Engineer: How does a small protein grip a loop-rich surface where charged side chains sit among aromatic rings? That is the problem at this site on an F5/8 type C domain-containing protein from Mamiellaceae.

The target sequence is: MTDMASPGAGASVVMATCSDERHPPHNALDEDERSFWVTTGLFPQEIVVKLGKTSQVTKVRTLTANVRKFSLEYCDDDEPIGFKPAFEVELGDKGPARLQTEVHQVNCRAKFLKFVIGSGWGDFASVHRISVF

The starting 94-residue minibinder is: GELKRRIIEVLREAAKSHSPARREVLLEVADFLKNNPDDGNADREELDRLVEELKDTGMDRLASNIAPLVVMGISQFESMADKVLAALRRNLSQ

Here is the predicted structure of the unmutated complex.
């Protein structure tokens, strides 16, 4: 099973609504779970991932901390315009001392994926890994 | 590192103006931070206990901000220290 969100598959971050110099958005894709993108402003915060090519996406896996409201949107155009909803959920609170793996089944054709952190359990939320299948 | 020291100072100062129950927990958290490394290798069982004590005394938001910092390593947040401290001070004023 190939992770389409890996840099080796041609994926990259094309937009994020916040960035800290030590914890930039591309850390969410670099396959090192010790690195992370962290929110630095008020919710909502967004990160847009461009896949190496337009693909059928069936599963998204994320490793996060402190994320509460979470949603995914997708777009299969050549530009990141006209995103459609894939899912919106409230993640369970596994406790603030825990990184939390979530797996979401989806069925969408996408070149761009927008991950939206709508709220957090604390003032800061972090994304340690995004995987797309 | 410097952020850990500043967080400890903020906790100890805030404890002076809180109820006895909250003061005890805040001082325990400060002591925990002082006695543990700030690189993500802090005692996780002790952290879990302190998180529950913070929640039991009505400091849920503070727990949600401090615990991830400890888990990921407080030293990782030096670049955003002012934002971290501002959030913690805000949590402690409620």
């Amino acid at each position: 099973m190939t992770d389409m969100a890996s840099p080796g598959a041609g994926a990259s971050v094309v937009m994020a609504t916040c960035s800290d110099e030590r914890h930039p958005p591309h850390n969410a894709l670099d396959e090192d779970e010790r690195s992370f993108w962290v929110t630095t402003g008020l919710f909502p915060q967004e990160i847009v991932v461009k896949l190496g090519k337009t693909s059928q996406v069936t599963k998204v896996r994320t490793l996060t901390a402190n994320v509460r409201k979470f949603s995914l949107e997708y777009c299969d155009d050549d530009e990141p315009i006209g995103f459609k909803p894939a899912f919106e959920v409230e993640l369970g609170d596994k406790g603030p001392a825990r990184l939390q793996t979530e797996v979401h089944q989806v069925n969408c054709r996408a070149k761009f994926l927008k991950f939206v952190i709508g709220s957090g359990w604390g003032d800061f939320a972090s994304v340690h890994r995004i995987s797309v299948f | 590192g410097e952020l850990k020291r500043r967080i400890i100072e903020v906790l100890r100062e805030a404890a002076k103006s809180h109820s006895p129950a909250r003061r005890e927990v805040l001082l325990e958290v400060a002591d925990f931070l002082k006695n543990n490394p700030d690189d993500g290798n802090a005692d996780r069982e002790e952290l879990d206990r302190l998180v529950e004590e913070l929640k039991d005394t009505g400091m849920d938001r503070l727990a949600s901000n401090i615990a991830p910092l400890v888990v990921m390593g407080i030293s990782q947040f030096e670049s955003m220290a002012d934002k971290v401290l501002a959030a913690l001070r805000r949590n402690l004023s409620q």

Analyst: It meets the target mainly through helices 4 and 5 and the loop between them. All structures and effects on binding here are computed, so they are plausible estimates rather than measurements.

Engineer: What happens with N65D and A87V together?

Analyst: The pair is predicted to be very harmful and is dropped. In helix 4, binder Asn65 hydrogen-bonds to both backbone and side chain of target Asp123. Aspartate keeps only the backbone bond and brings like charges together. In helix 5, valine touches target Asp123 and Phe124 just as alanine does. Repulsion is the likely problem, though the substitutions are not separated.

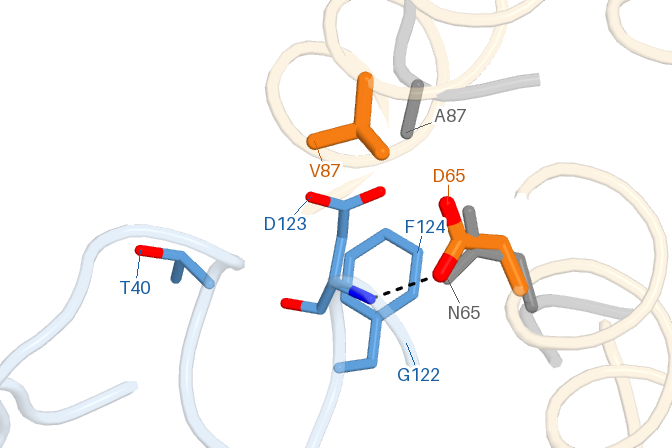
N65D and A87V near target Asp123 and Phe124, with old side chains gray, new ones orange and target residues blue. The close-ups each come from a single predicted structure, whose polar contacts are dashed; the text follows the consensus of the predictions, so the two can differ.

Engineer: And E24K with M72F?

Analyst: This is predicted to be beneficial, and both enter the working design. Binder position 24, in helix 2, has no lasting target contact either way. In helix 4, Met72 lies against target Phe36 and His128, whereas Phe72 meets Ala65, Leu99 and His128. The ring plausibly suits this largely nonpolar patch, although it cannot take sole credit.

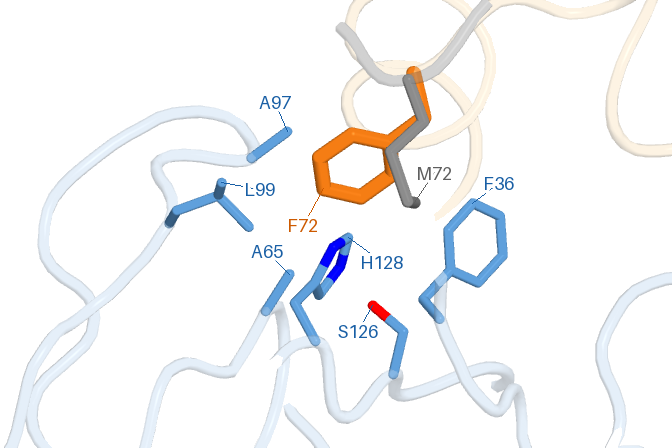
M72F beside target Phe36, Ala65, Leu99 and His128.

Engineer: How about A67V with E78Y?

Analyst: The result is far inferior by the score. Binder Ala67, in helix 4, rests on target Pro96, while the binder's loop residue Glu78 has no stable partner. The variant cannot be placed reliably on the target, so there are no new contacts to interpret.

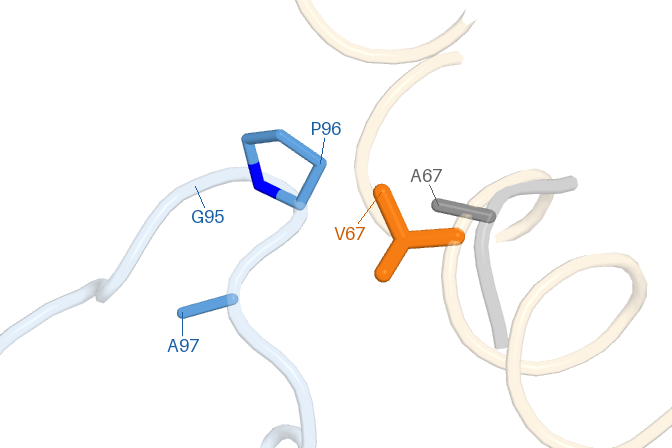
A67V near target Gly95, Pro96 and Ala97.

Engineer: What do F72N and E78Q do?

Analyst: They are predicted to be strongly deleterious. Binder Asn72 touches target Phe36 but gives up the ring's contacts with Ala65, Leu99 and His128, and binder position 78 stays unengaged. Lost hydrophobic packing is the probable cause, though the pairing leaves that uncertain.

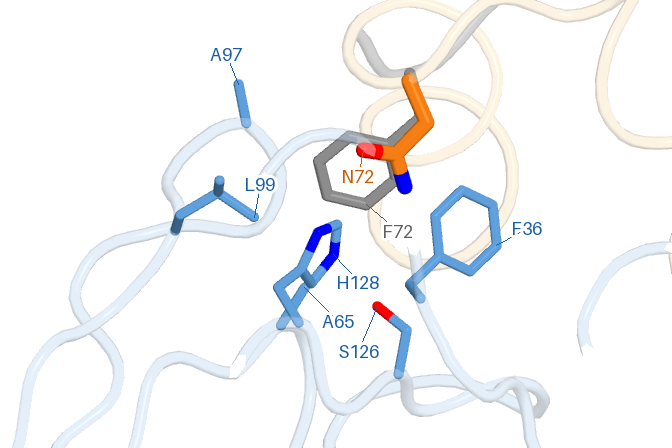
F72N among target Phe36, Ala65, Leu99 and His128.

Engineer: What about R61L, in helix 4?

Analyst: That variant is predicted to bind much more weakly. Binder Arg61 lies against target Gly122 and forms a salt bridge with Asp123. Leucine still reaches the glycine but has no charge to offer the carboxylate, which may explain the loss.

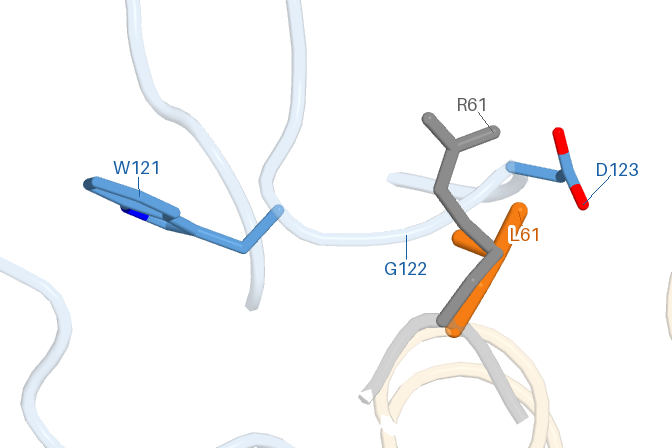
R61L beside target Trp121, Gly122 and Asp123.

Engineer: And N65R?

Analyst: It is predicted to be very harmful. No reliable bound arrangement emerges to show what replaces the asparagine's hydrogen bonds to target Asp123. Opposite charge evidently does not suffice; a short, neutral amide may fit better than either charged replacement.

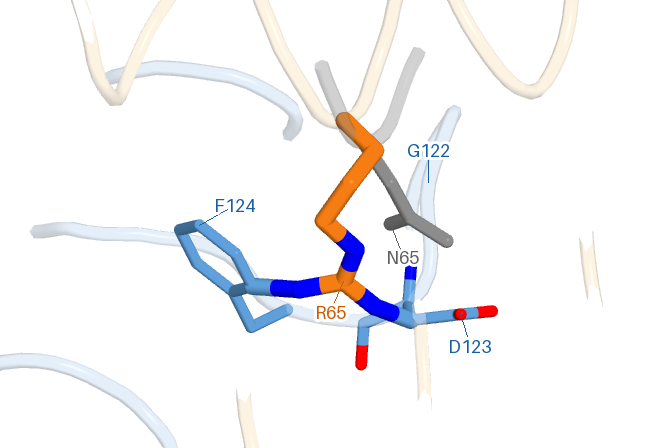
N65R near target Gly122, Asp123 and Phe124.

Engineer: How does F72T fare?

Analyst: By the score, it is far inferior. Like asparagine, threonine touches target Phe36 and loses Ala65, Leu99 and His128. This single substitution strengthens the inference that the position needs a large hydrophobic side chain.

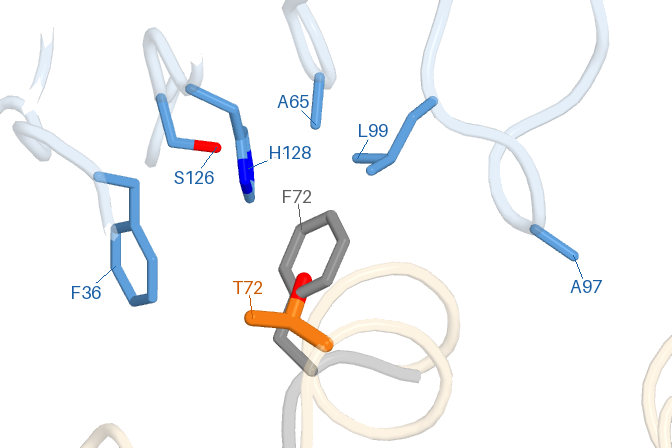
F72T among target Phe36, Ala65, Leu99 and His128.

Engineer: What about S79D, in the binder's loop?

Analyst: It is predicted to be highly deleterious. Serine hydrogen-bonds to target Asp20. Aspartate trades that bond for a salt bridge with target Arg22, but also sits near Glu21. The acidic surroundings probably cost more than the bridge returns.

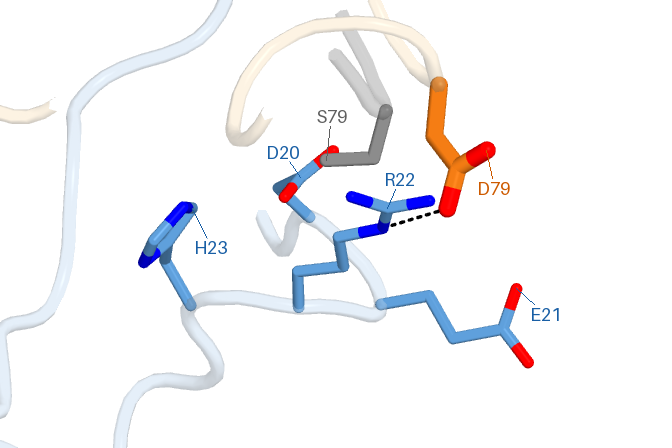
S79D beside target Asp20, Glu21 and Arg22.

Engineer: And K83S, in helix 5?

Analyst: Predicted binding is much weaker. Binder Lys83 leans on target Thr40, while serine only grazes Thr40 and Phe124. Lysine's long hydrocarbon stem seems to supply useful packing.

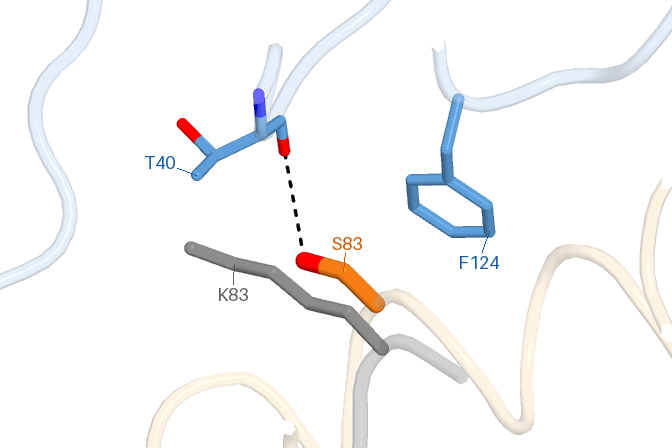
K83S near target Thr40 and Phe124.

Engineer: What does M80V do?

Analyst: It is predicted to be very harmful. From the binder's loop, Met80 reaches target Asp20, Val38, Thr40 and Phe124. Valine merely brushes Asp20 and Thr40, suggesting that hydrophobicity is not enough without methionine's length and flexibility.

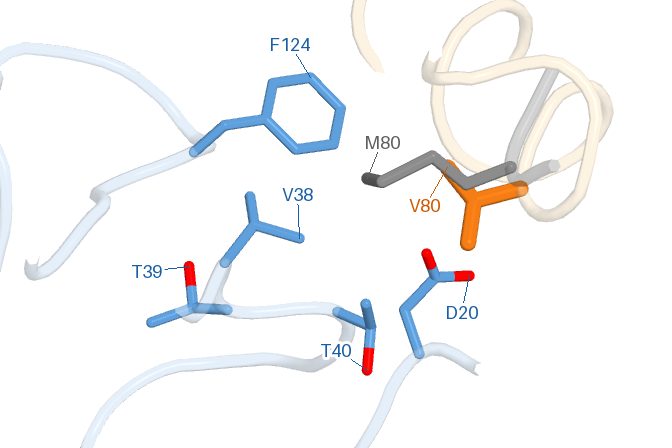
M80V among target Asp20, Val38, Thr40 and Phe124.

Engineer: How about R61K?

Analyst: It is far inferior by the score. Lysine keeps both the contact with target Gly122 and the salt bridge to Asp123, so the contacts do not explain the drop. Arginine's broad guanidinium group may offer a geometry that neither lysine nor leucine can.

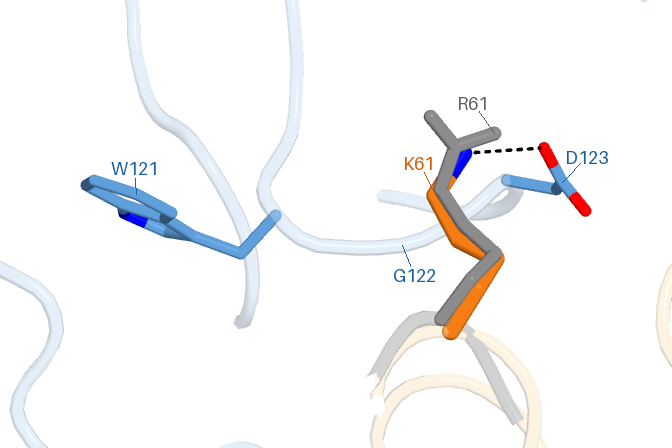
R61K beside target Trp121, Gly122 and Asp123.

Engineer: And A67L with S79I?

Analyst: Together they are predicted to be severely deleterious. The original small residues touch target Pro96 and hydrogen-bond to Asp20, respectively, while the variant has no dependable placement. Leucine may crowd the interface and isoleucine has no hydroxyl, but the blame cannot be divided. The working design still carries only E24K and M72F.

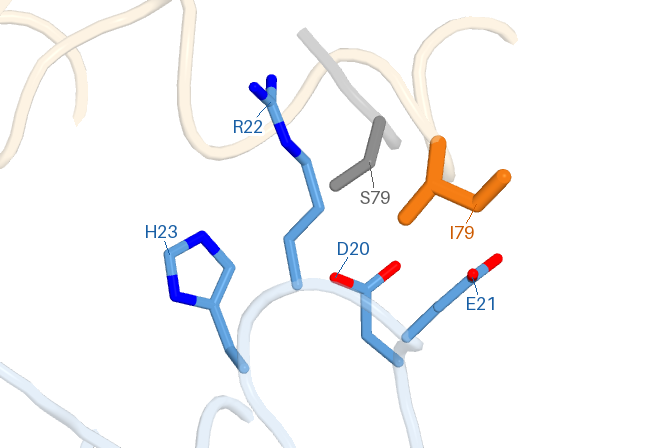
S79I near target Asp20, Glu21 and Arg22.

Engineer: What happens with S75D, in the binder's loop?

Analyst: It is predicted to be helpful and joins the working design. Serine hardly reaches target Arg22, whereas Asp75 hydrogen-bonds to it through the binder's backbone. Binder Phe72 also gains contact with target Phe36. No salt bridge appears, so the benefit may come from a better-seated loop.

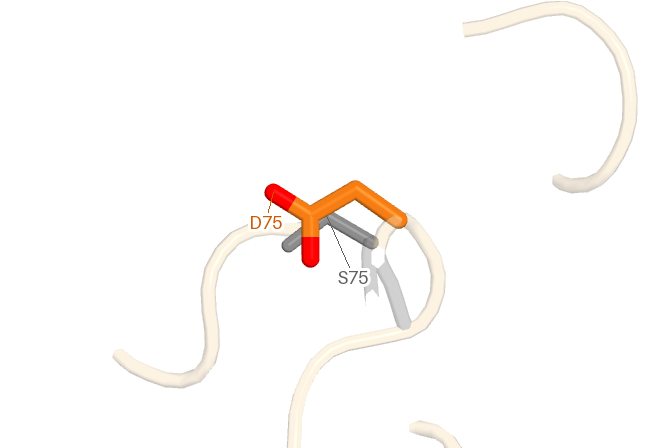
S75D, with no target residue close enough to be drawn.

Engineer: What about A67F?

Analyst: This design is predicted to bind far more weakly. The ring keeps alanine's contact with target Pro96 and adds Ala97, but binder Val71 loses its own contact with Ala97. Along with the paired valine and leucine trials, this suggests there is little room for bulk here.

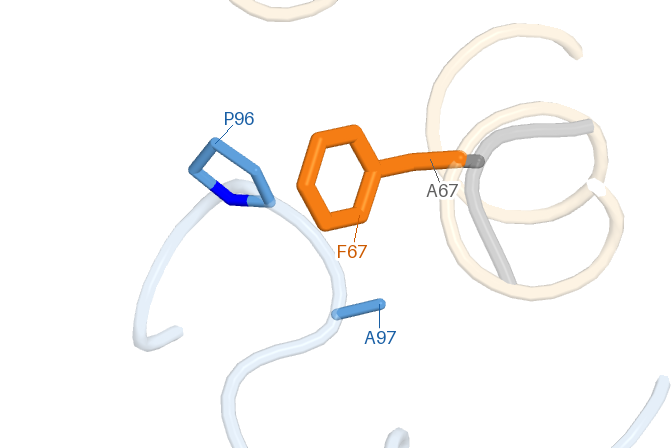
A67F beside target Pro96 and Ala97.

Engineer: How does R61L fare now that the binder has Asp75?

Analyst: Again it is predicted to be very harmful. Here arginine hydrogen-bonds to the backbone of target Gly122 as well as pairing with Asp123. Leucine loses both and only skims Trp121. Binder Ala87 and Asn91 also let go of Asp123, so arginine may help organize the surrounding contacts.

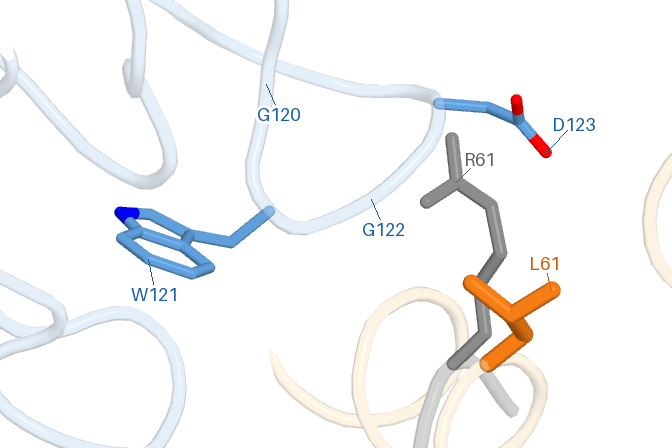
R61L near target Gly120, Trp121, Gly122 and Asp123.

Engineer: And F77M, in the binder's loop?

Analyst: It is much inferior by the score. Either side chain touches target Phe36, but with methionine, binder Phe72 loses Phe36 and Asp75 loses its bond to target Arg22. The rigid ring may hold its neighbors in position.

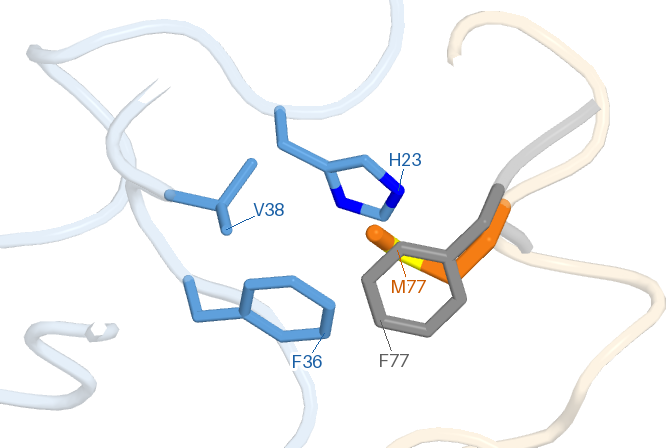
F77M beside target His23, Phe36 and Val38.

Engineer: What does P68F do, in helix 4?

Analyst: The variant is predicted to bind more tightly, and the substitution is kept. In the working design, Pro68 touches only target Ala97. Phe68 adds Val38, Asn66, Phe124, Ala125 and Ser126, although binder Ser64 loses a backbone hydrogen bond to target Asn66. The ring probably fills underused space, and removing proline may also favor the helix.

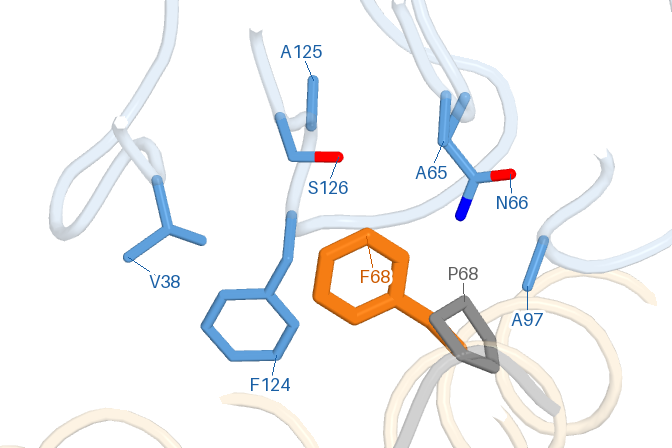
P68F among target Val38, Asn66, Ala97, Phe124, Ala125 and Ser126.

Engineer: Which design is best overall?

Analyst: The one carrying E24K, P68F, M72F and S75D. It is far superior to the start by the score, and its interface is predicted with confidence.

Its sequence is: GELKRRIIEVLREAAKSHSPARRKVLLEVADFLKNNPDDGNADREELDRLVEELKDTGMDRLASNIAFLVVFGIDQFESMADKVLAALRRNLSQ

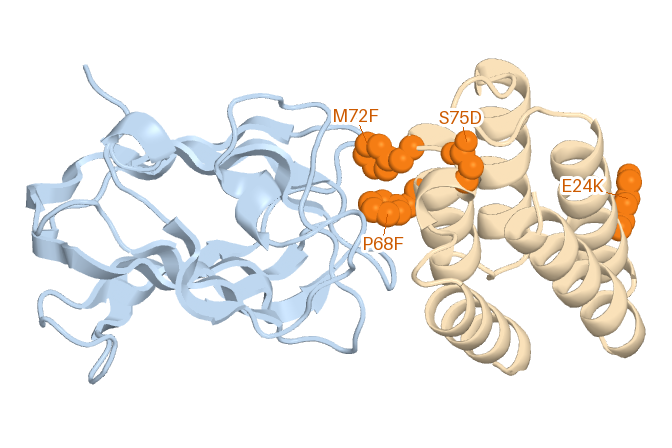
The whole final complex, with the target pale blue, the binder pale orange and side chains that differ from the start as orange spheres.

Engineer: So what does this target want from a binder?

Analyst: The predictions favor an aromatic center: binder Phe68 against target Val38 and Phe124, Phe72 against Ala65, Leu99 and His128, and Phe77 against Phe36. Long side chains at binder Met80 and Lys83 cover target Thr40.

Around that center, they favor specific polar partners: binder Arg61 and Asn65 for target Asp123, Ser79 for Asp20, and Asp75 with its backbone bond to Arg22.

On the binder, they argue against bulk at 67, shorter side chains at 72, 80 or 83, charge at 65 and an acid at 79. Even lysine at 61 or methionine at 77 is strongly disfavored, so keeping a residue's charge or hydrophobicity does not guarantee keeping its predicted contribution.